# Fitting a minibinder to a Pseudomonas DUF4398 protein

The surface that our binder covered was a helical face of a DUF4398 domain-containing protein from Pseudomonas. It offered a hydrophobic patch, several polar side chains and a scattering of acidic ones. The binder, 84 residues long, met it with its second and third helices and the loop between them.

The target sequence: MPTKAPVKPLDQRALEAETRASLWLADGNQAREAGRTVKAERCFQKAQFWLDRANLLSDQAERPGPAQ

The starting binder: PSLGVSEEELDELERRLDRILASPALRNFRGKVSFILDRVRKGRVSPKRAISRARRFGEMAIAEVPEGEREIREAIRAVEEVLQ

Predicted starting complex, target first:
């Protein structure tokens, strides 16, 4: 029977989302410089998703400890 | 709204960043900062959180391009001066 896995701190999860966003931004910049506009736009949309998630996680980390 | 950051201040910051981060080796980091500032313009991130993200992306960029550390730290300070 599996034990309950440790839950990563929200701050750590926010930093991981930031890192993913950073990687998508790098790919987007490279695609844009190569003239691959459709690929660049898709990369930037993914970066936006991960930055939005990082914001959500950071906001949750700043709230008083919810028990529910 | 009086957040202390105007469109003109952000435009001037972008021009300043173009000078600080002119090296081709720093182009990727320059683009990441521009992306963060666009999110500030659109109200998708607070100025405080944008500074934190710029610092994080800056540390990643220093790890990738150690020879650009001075320019990267100068760019982050410029962002802090405008968004603070």
């Amino acid at each position: 029977m599996p034990t309950k896995a440790p839950v990563k701190p929200l701050d750590q999860r926010a930093l991981e989302a930031e890192t993913r966003a950073s990687l998508w931004l790098a790919d987007g910049n490279q695609a844009r410089e190569a003239g691959r506009t459709v690929k660049a736009e898709r990369c930037f949309q993914k970066a936006q998703f991960w930055l939005d998630r990082a914001n959500l996680l950071s906001d949750q980390a700043e709230r008083p400890g919810p028990a529910q | 709204p009086s957040l202390g950051v105007s469109e003109e201040e952000l435009d001037e910051l972008e021009r300043r960043l173009d000078r600080i981060l002119a090296s081709p080796a720093l182009r990727n980091f320059r683009g990441k900062v521009s992306f963060i500032l666009d999110r500030v313009r659109k109200g998708r991130v607070s100025p405080k959180r944008a500074i934190s993200r710029a610092r994080r992306f800056g540390e990643m960029a220093i790890a990738e391009v150690p020879e650009g550390e001075r320019e990267i730290r100068e760019a982050i300070r410029a962002v802090e001066e405008v968004l603070q």

Every structure and every verdict on binding came from prediction, and none from measurement. In each trial, a script made substitutions in the best design so far, which we will call the reference.

## Trial 1: G31A

Variant G31A had far higher predicted affinity than the starting design. In binder helix 2, Gly31 had only grazed target Asn29, whereas alanine packed against it. Binder Phe57 also gained contact with target Glu18, although binder Asn28 lost its backbone hydrogen bond to Asn29. The added methyl group plausibly filled a small gap and steadied the helix. This variant became the reference.

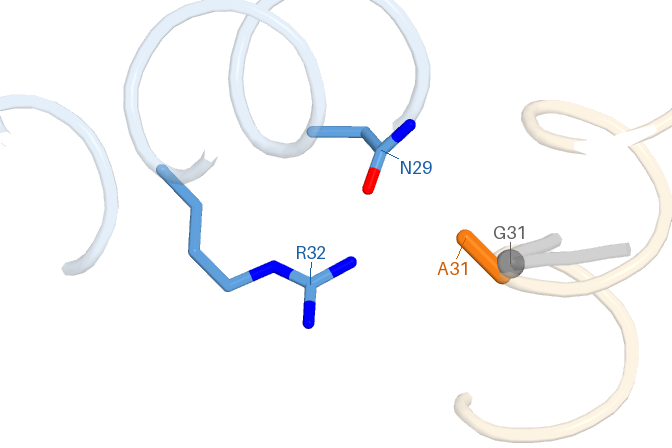
G31A beside target Asn29 and Arg32, with the old side chain gray, the new one orange and target residues blue. The close-ups each come from a single predicted structure, whose polar contacts are dashed; the text counts only contacts that most of the models share.

## Trial 2: R49K

With R49K, the binder was predicted to bind worse than the reference. Arg49, in binder helix 3, had rested against target Asn55 and Ser58 and formed salt bridges with Asp59 and Glu62. Lysine kept only the Asp59 bridge, suggesting that arginine's reach and broad charged tip mattered beyond charge alone. The reference stood.

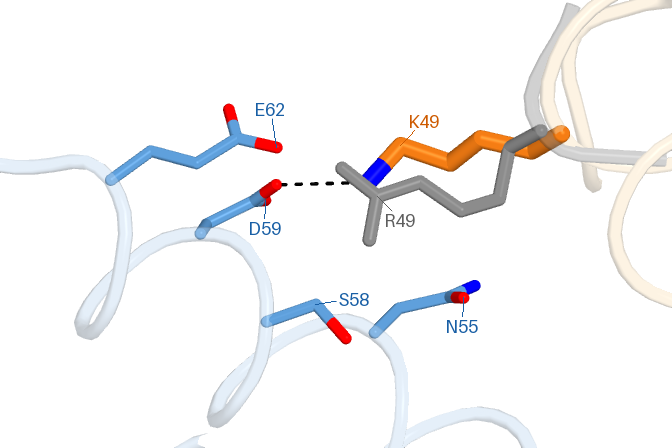
R49K with target Asn55, Ser58, Asp59 and Glu62.

## Trial 3: G4S/R49K

The G4S/R49K variant was expected to bind less tightly than the reference. Binder position 4, in a loop, made no lasting target contact as either glycine or serine. Binder Lys49 again reached target Asp59 but missed Glu62, much as it had without G4S. Neither substitution was kept.

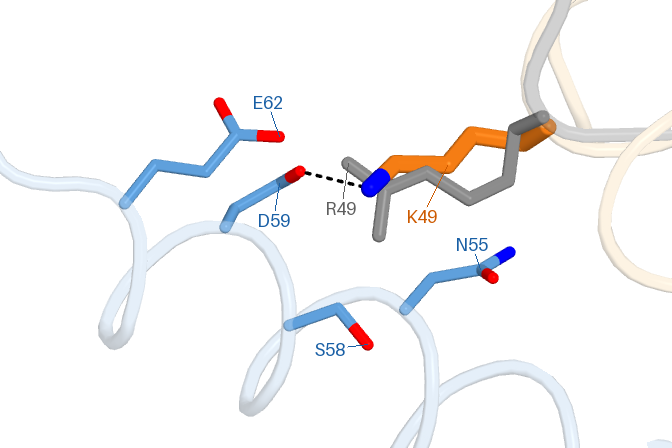
R49K near target Asn55, Ser58, Asp59 and Glu62.

## Trial 4: K32T

For K32T, computed affinity fell far below that of the reference. Lys32, in binder helix 2, had hydrogen-bonded to target Ser22 and lain across Ser22, Leu25 and Ala26. Threonine retained only the Leu25 contact, probably because it was too short to span that stretch. It was discarded.

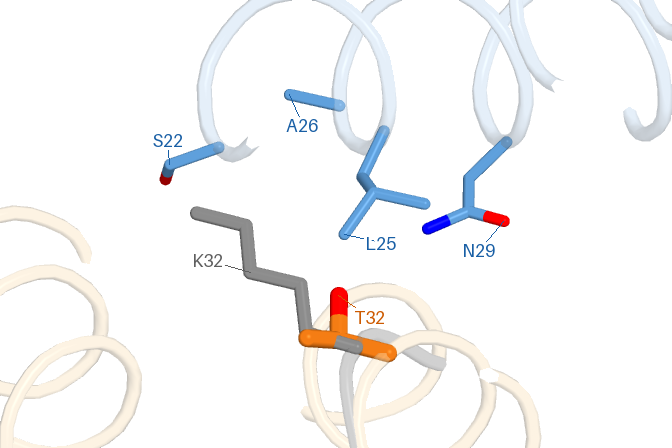
K32T with target Ser22, Leu25, Ala26 and Asn29.

## Trial 5: R49H

Once R49H was made, the binder was predicted to bind far worse, and no reliable bound arrangement emerged. Histidine, shorter than arginine and mostly uncharged at neutral pH, was presumably a poor partner for target Asp59 and Glu62. The binder kept Arg49.

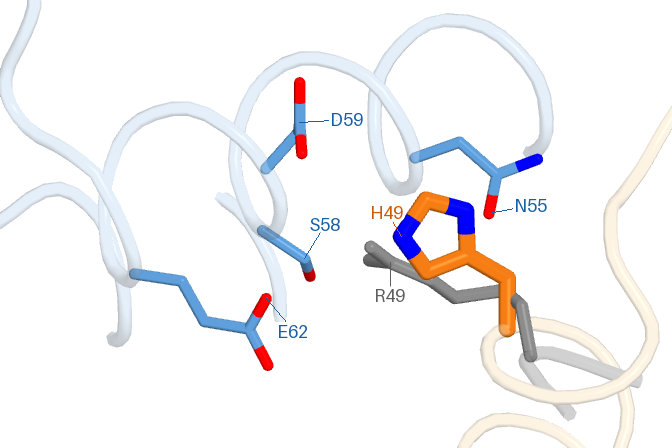
R49H with target Asn55, Ser58, Asp59 and Glu62.

## Trial 6: R49K/I76V

The R49K/I76V variant was modelled as binding far less tightly than the reference and was dropped. Binder Lys49 touched target Asn55 and bridged to Asp59, but not to Glu62. Position 76, in binder helix 4, had no stable target contact before or after. The contacts did not clearly explain why this pair fared worse than R49K alone.

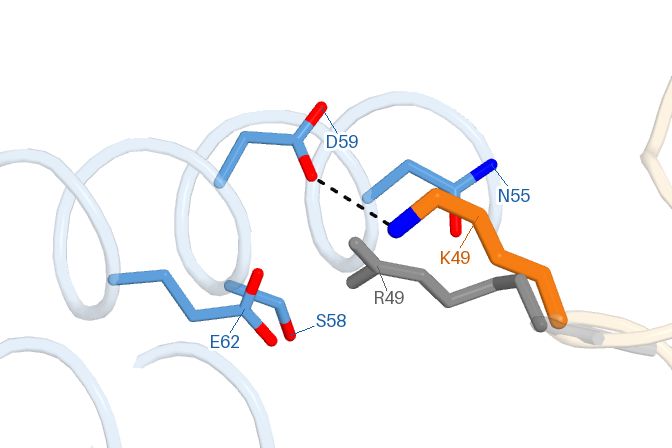
R49K alongside target Asn55, Ser58, Asp59 and Glu62.

## Trial 7: R49A/R56I

Variant R49A/R56I had far lower predicted affinity, could not be placed with confidence and was set aside. In the reference, Arg56 of binder helix 3 lay against target Leu15 and formed a salt bridge with Glu18. The pair removed that charge along with the one serving target Asp59 and Glu62, so the blame could not be divided.

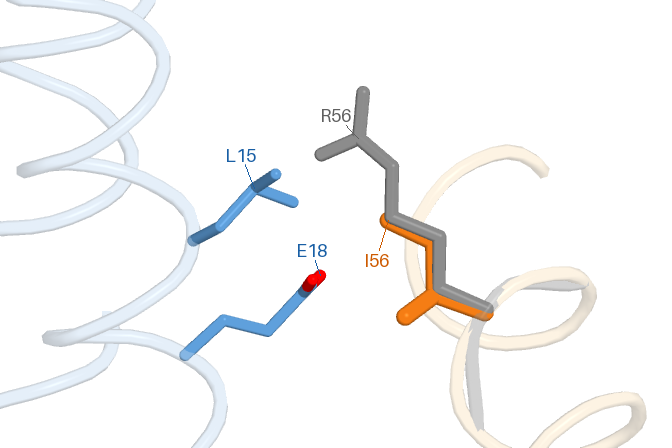
R56I with target Leu15 and Glu18, the variant laid onto the reference pose.

## Trial 8: F35N

With F35N, the binder was expected to bind far worse, and its position became uncertain. Phe35, in binder helix 2, had nestled among target Leu25, Phe44, Ala47, Gln48 and Leu51. A small polar amide probably could not cover this largely hydrophobic patch as the ring had. Phenylalanine stayed.

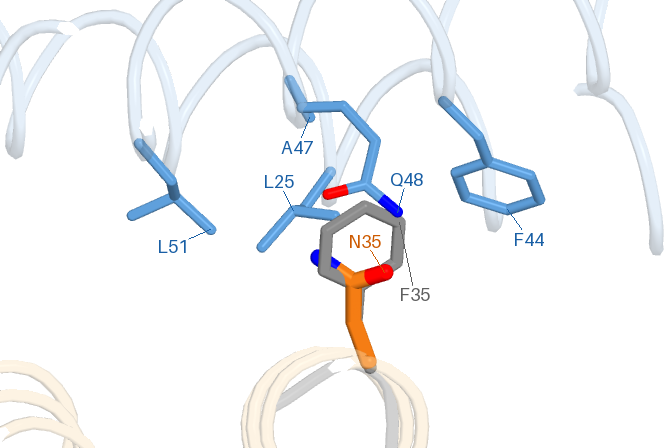
F35N overlaid on the reference pose, with target Leu25, Phe44, Ala47, Gln48 and Leu51.

## Trial 9: R27L/A31D

The R27L/A31D variant was predicted to bind far less tightly and yielded no trustworthy complex. In binder helix 2, leucine removed the charge that had paired with target Glu33, while aspartate replaced the methyl group against target Asn29. Either could have hurt on so acidic a surface, and neither was retained.

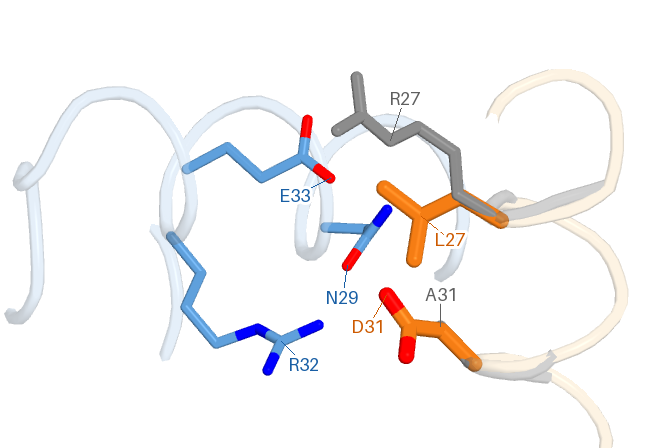
R27L/A31D overlaid on the reference pose, with target Asn29, Arg32 and Glu33.

## Trial 10: F35I/R44K

For F35I/R44K, modelled affinity was far lower, with no dependable pose. Arg44, in the binder's connecting loop, had leaned on target Gln48 and bridged to Asp52. Preserving hydrophobicity at binder position 35 and charge at 44 was apparently not enough, although their separate effects remained unknown. The reference held.

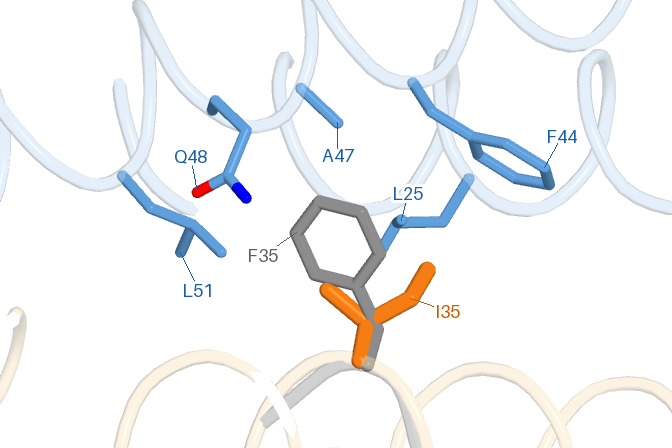
F35I overlaid on the reference pose, with target Leu25, Phe44, Ala47, Gln48 and Leu51.

## Trial 11: K32L

When K32L was made, the binder was predicted to bind far worse and had no convincing placement. Leucine offered hydrocarbon for target Leu25 and Ala26, but its side chain could not hydrogen-bond to Ser22. Together with K32T, this suggested a need for both length and a polar tip. Lysine remained.

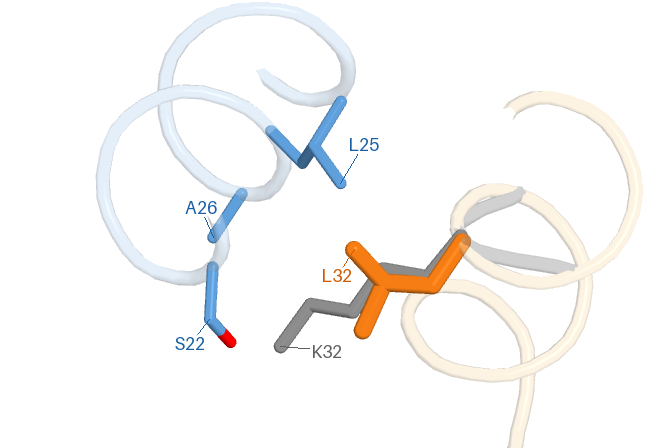
K32L overlaid on the reference pose, with target Ser22, Leu25 and Ala26.

## Trial 12: K32F/R39L

The K32F/R39L variant was expected to bind far less tightly, gave no reliable complex and was rejected. Arg39, in binder helix 2, had packed against target Gln48 and Leu51, hydrogen-bonded to Gln48 and bridged to Asp52. Both substitutions replaced a charged hydrogen-bond donor with hydrocarbon, and either might have caused the decline.

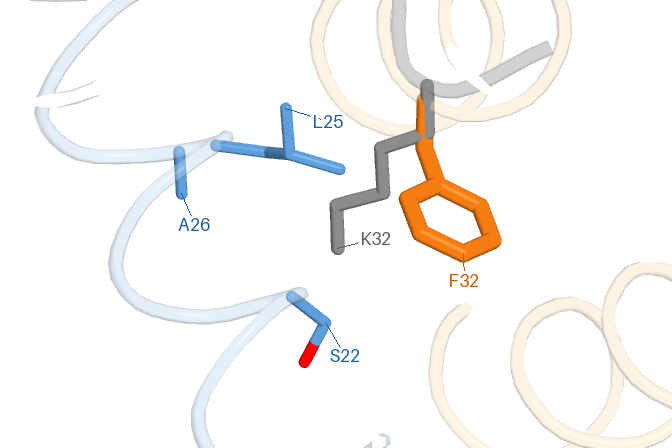
K32F with target Ser22, Leu25 and Ala26.

## Trial 13: G4S/V45T

Variant G4S/V45T had far higher predicted affinity than the reference. In the binder's connecting loop, Val45 had only brushed target Asn55. Threonine, similar in shape but carrying a hydroxyl, hydrogen-bonded to it. Binder Ser4 made no lasting contact, and binder Arg53 lost hydrogen bonds to target Ser58 and the Ala54 backbone. The new bond was a plausible explanation, but V45T was never tried alone. Both substitutions joined G31A in the new reference.

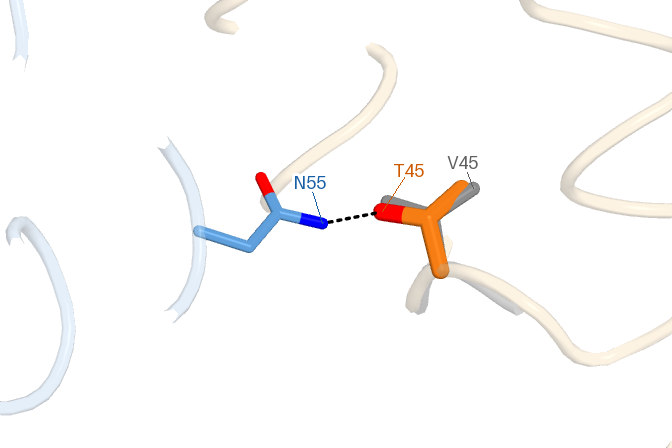
V45T beside target Asn55.

## Trial 14: K32S/R39M

With K32S/R39M, the binder was predicted to bind far worse than this new reference. Binder Ser32 scarcely reached target Leu25 and lost Ser22 and Ala26. Binder Met39 preserved the packing against target Gln48 and Leu51, but neither the hydrogen bond nor the salt bridge. Binder Thr45 also lost its bond to target Asn55. These losses probably added up, and the pair was dropped.

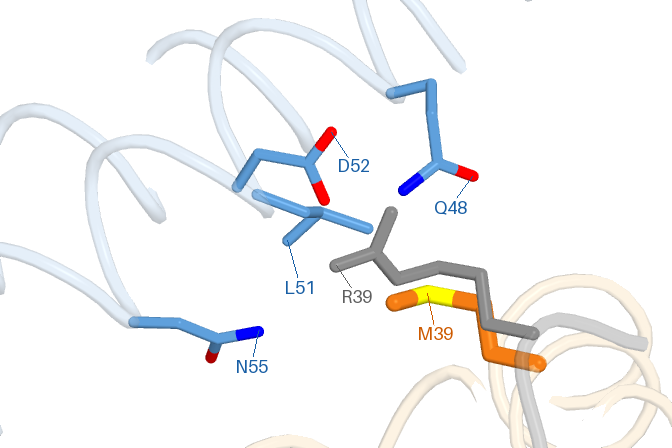
R39M with target Gln48, Leu51, Asp52 and Asn55.

## Trial 15: R39K/R44A

The R39K/R44A variant was modelled as binding less tightly than the reference. Binder Lys39 kept only the hydrogen bond to target Gln48, and binder Ala44 made no persistent contact. Target Asp52 thus lost both its salt bridges, a likely cost, while target Asn55 lost its bond to binder Thr45. The reference was unchanged.

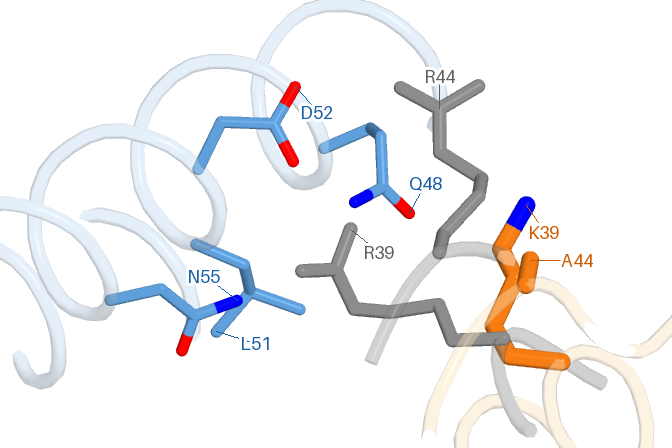
R39K/R44A with target Gln48, Leu51, Asp52 and Asn55.

## Trial 16: R39K

For R39K alone, computed affinity was far lower, and the binder could not be confidently positioned. Positive charge by itself seemed insufficient to replace arginine beside target Gln48 and Asp52. No contacts were available to explain why this fared worse than R39K/R44A. The binder kept Arg39.

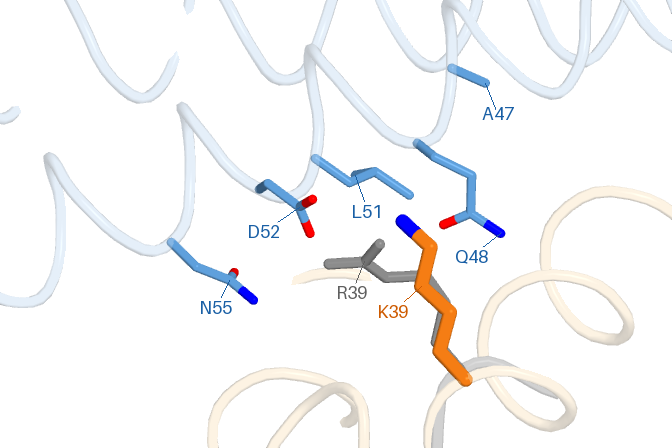
R39K overlaid on the reference pose, with target Gln48, Leu51, Asp52 and Asn55.

## Trial 17: K32V/R53Y

After K32V/R53Y, the binder was expected to bind far worse. In binder helix 3, Tyr53 gained contacts with target Leu51, Ala54 and the Asn55 backbone, but gave up arginine's salt bridge to Glu18. Binder Val32 touched only target Leu25, and target Asn29 lost contacts with binder Asn28 and Ala31. Since other replacements of binder Lys32 had been costly alone, tyrosine's own effect was unclear. Neither was kept.

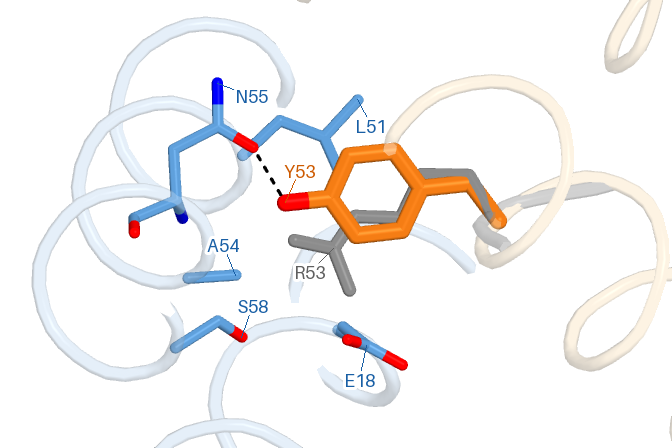
R53Y with target Glu18, Leu51, Ala54, Asn55 and Ser58.

## Trial 18: R39E/R49S

The R39E/R49S variant was predicted to bind less tightly and was set aside. Binder Glu39 touched target Leu51 and hydrogen-bonded to Asn55, but brought a negative charge close to Asp52. Binder Ser49 lost the bridges to target Asp59 and Glu62. Poorer charge pairing could account for the decline, though not for its being milder than with R39K.

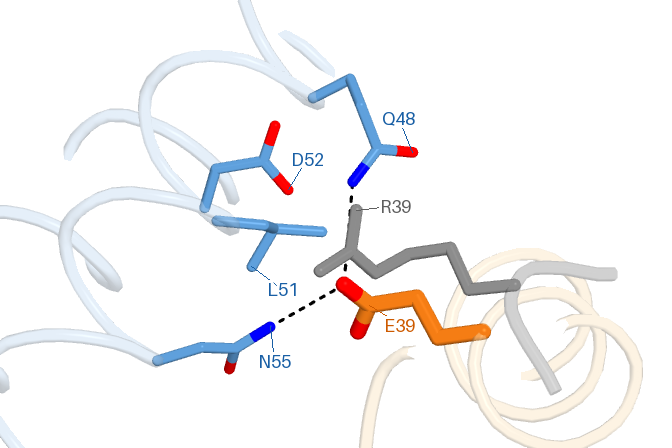
R39E with target Gln48, Leu51, Asp52 and Asn55.

## Trial 19: R49Y

Variant R49Y had far lower predicted affinity than the reference. Binder Tyr49 lay against target Asn55 and Asp59 and hydrogen-bonded to Asp59, but both salt bridges disappeared. Other contacts came and went, including a new bridge from binder Lys48 to target Glu62. These apparently did not make up for losing arginine, and the reference stood.

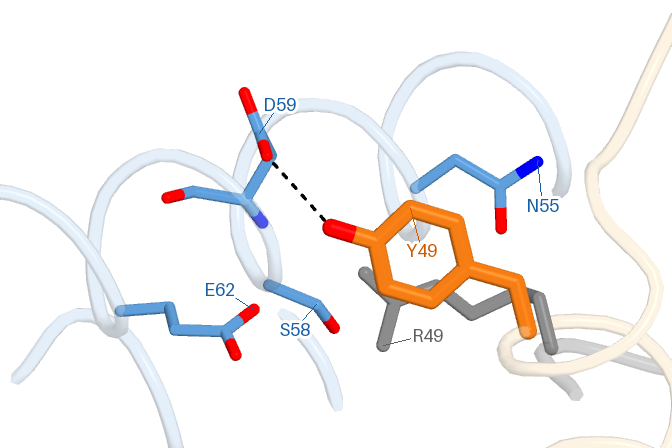
R49Y with target Asn55, Ser58, Asp59 and Glu62.

## What this target wanted

The best design came from trial 13 and carried G4S/G31A/V45T. Its interface was confidently modelled, and its predicted binding was far better than at the start.

The final binder: PSLSVSEEELDELERRLDRILASPALRNFRAKVSFILDRVRKGRTSPKRAISRARRFGEMAIAEVPEGEREIREAIRAVEEVLQ

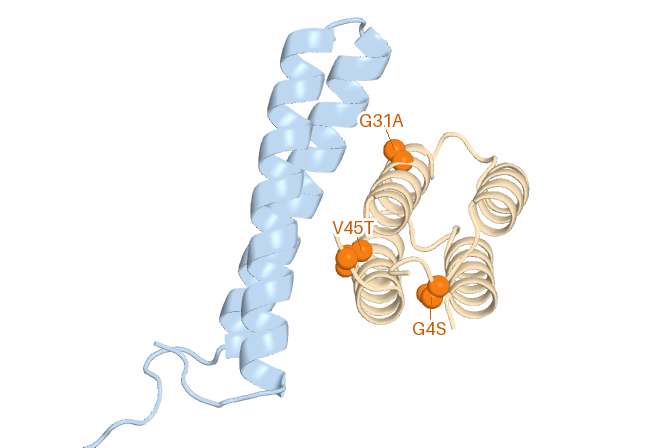
The whole final complex, with the target pale blue, the binder pale orange and the side chains that differ from the start as orange spheres.

The predictions favored a hydrophobic center surrounded by long, positively charged side chains. Binder Phe35 covered the patch around target Leu25, Phe44 and Leu51, while binder Lys32 stretched across target Leu25 and Ala26 to bond with Ser22. Arginine was preferred at binder position 39, facing target Asp52, and at 49, facing target Asp59 and Glu62. Binder Arg27, Arg44, Arg53 and Arg56 supplied further salt bridges but were never changed alone, and binder Phe57 added packing that went untested.

Close to the target's asparagines, the predictions favored small side chains: alanine at binder position 31 against target Asn29 and, with less direct evidence, threonine at 45 bonding to target Asn55. The changes to avoid in the binder were removing the ring at 35, making 32 short or purely hydrophobic, and replacing the arginine at 39 or 49, even with lysine.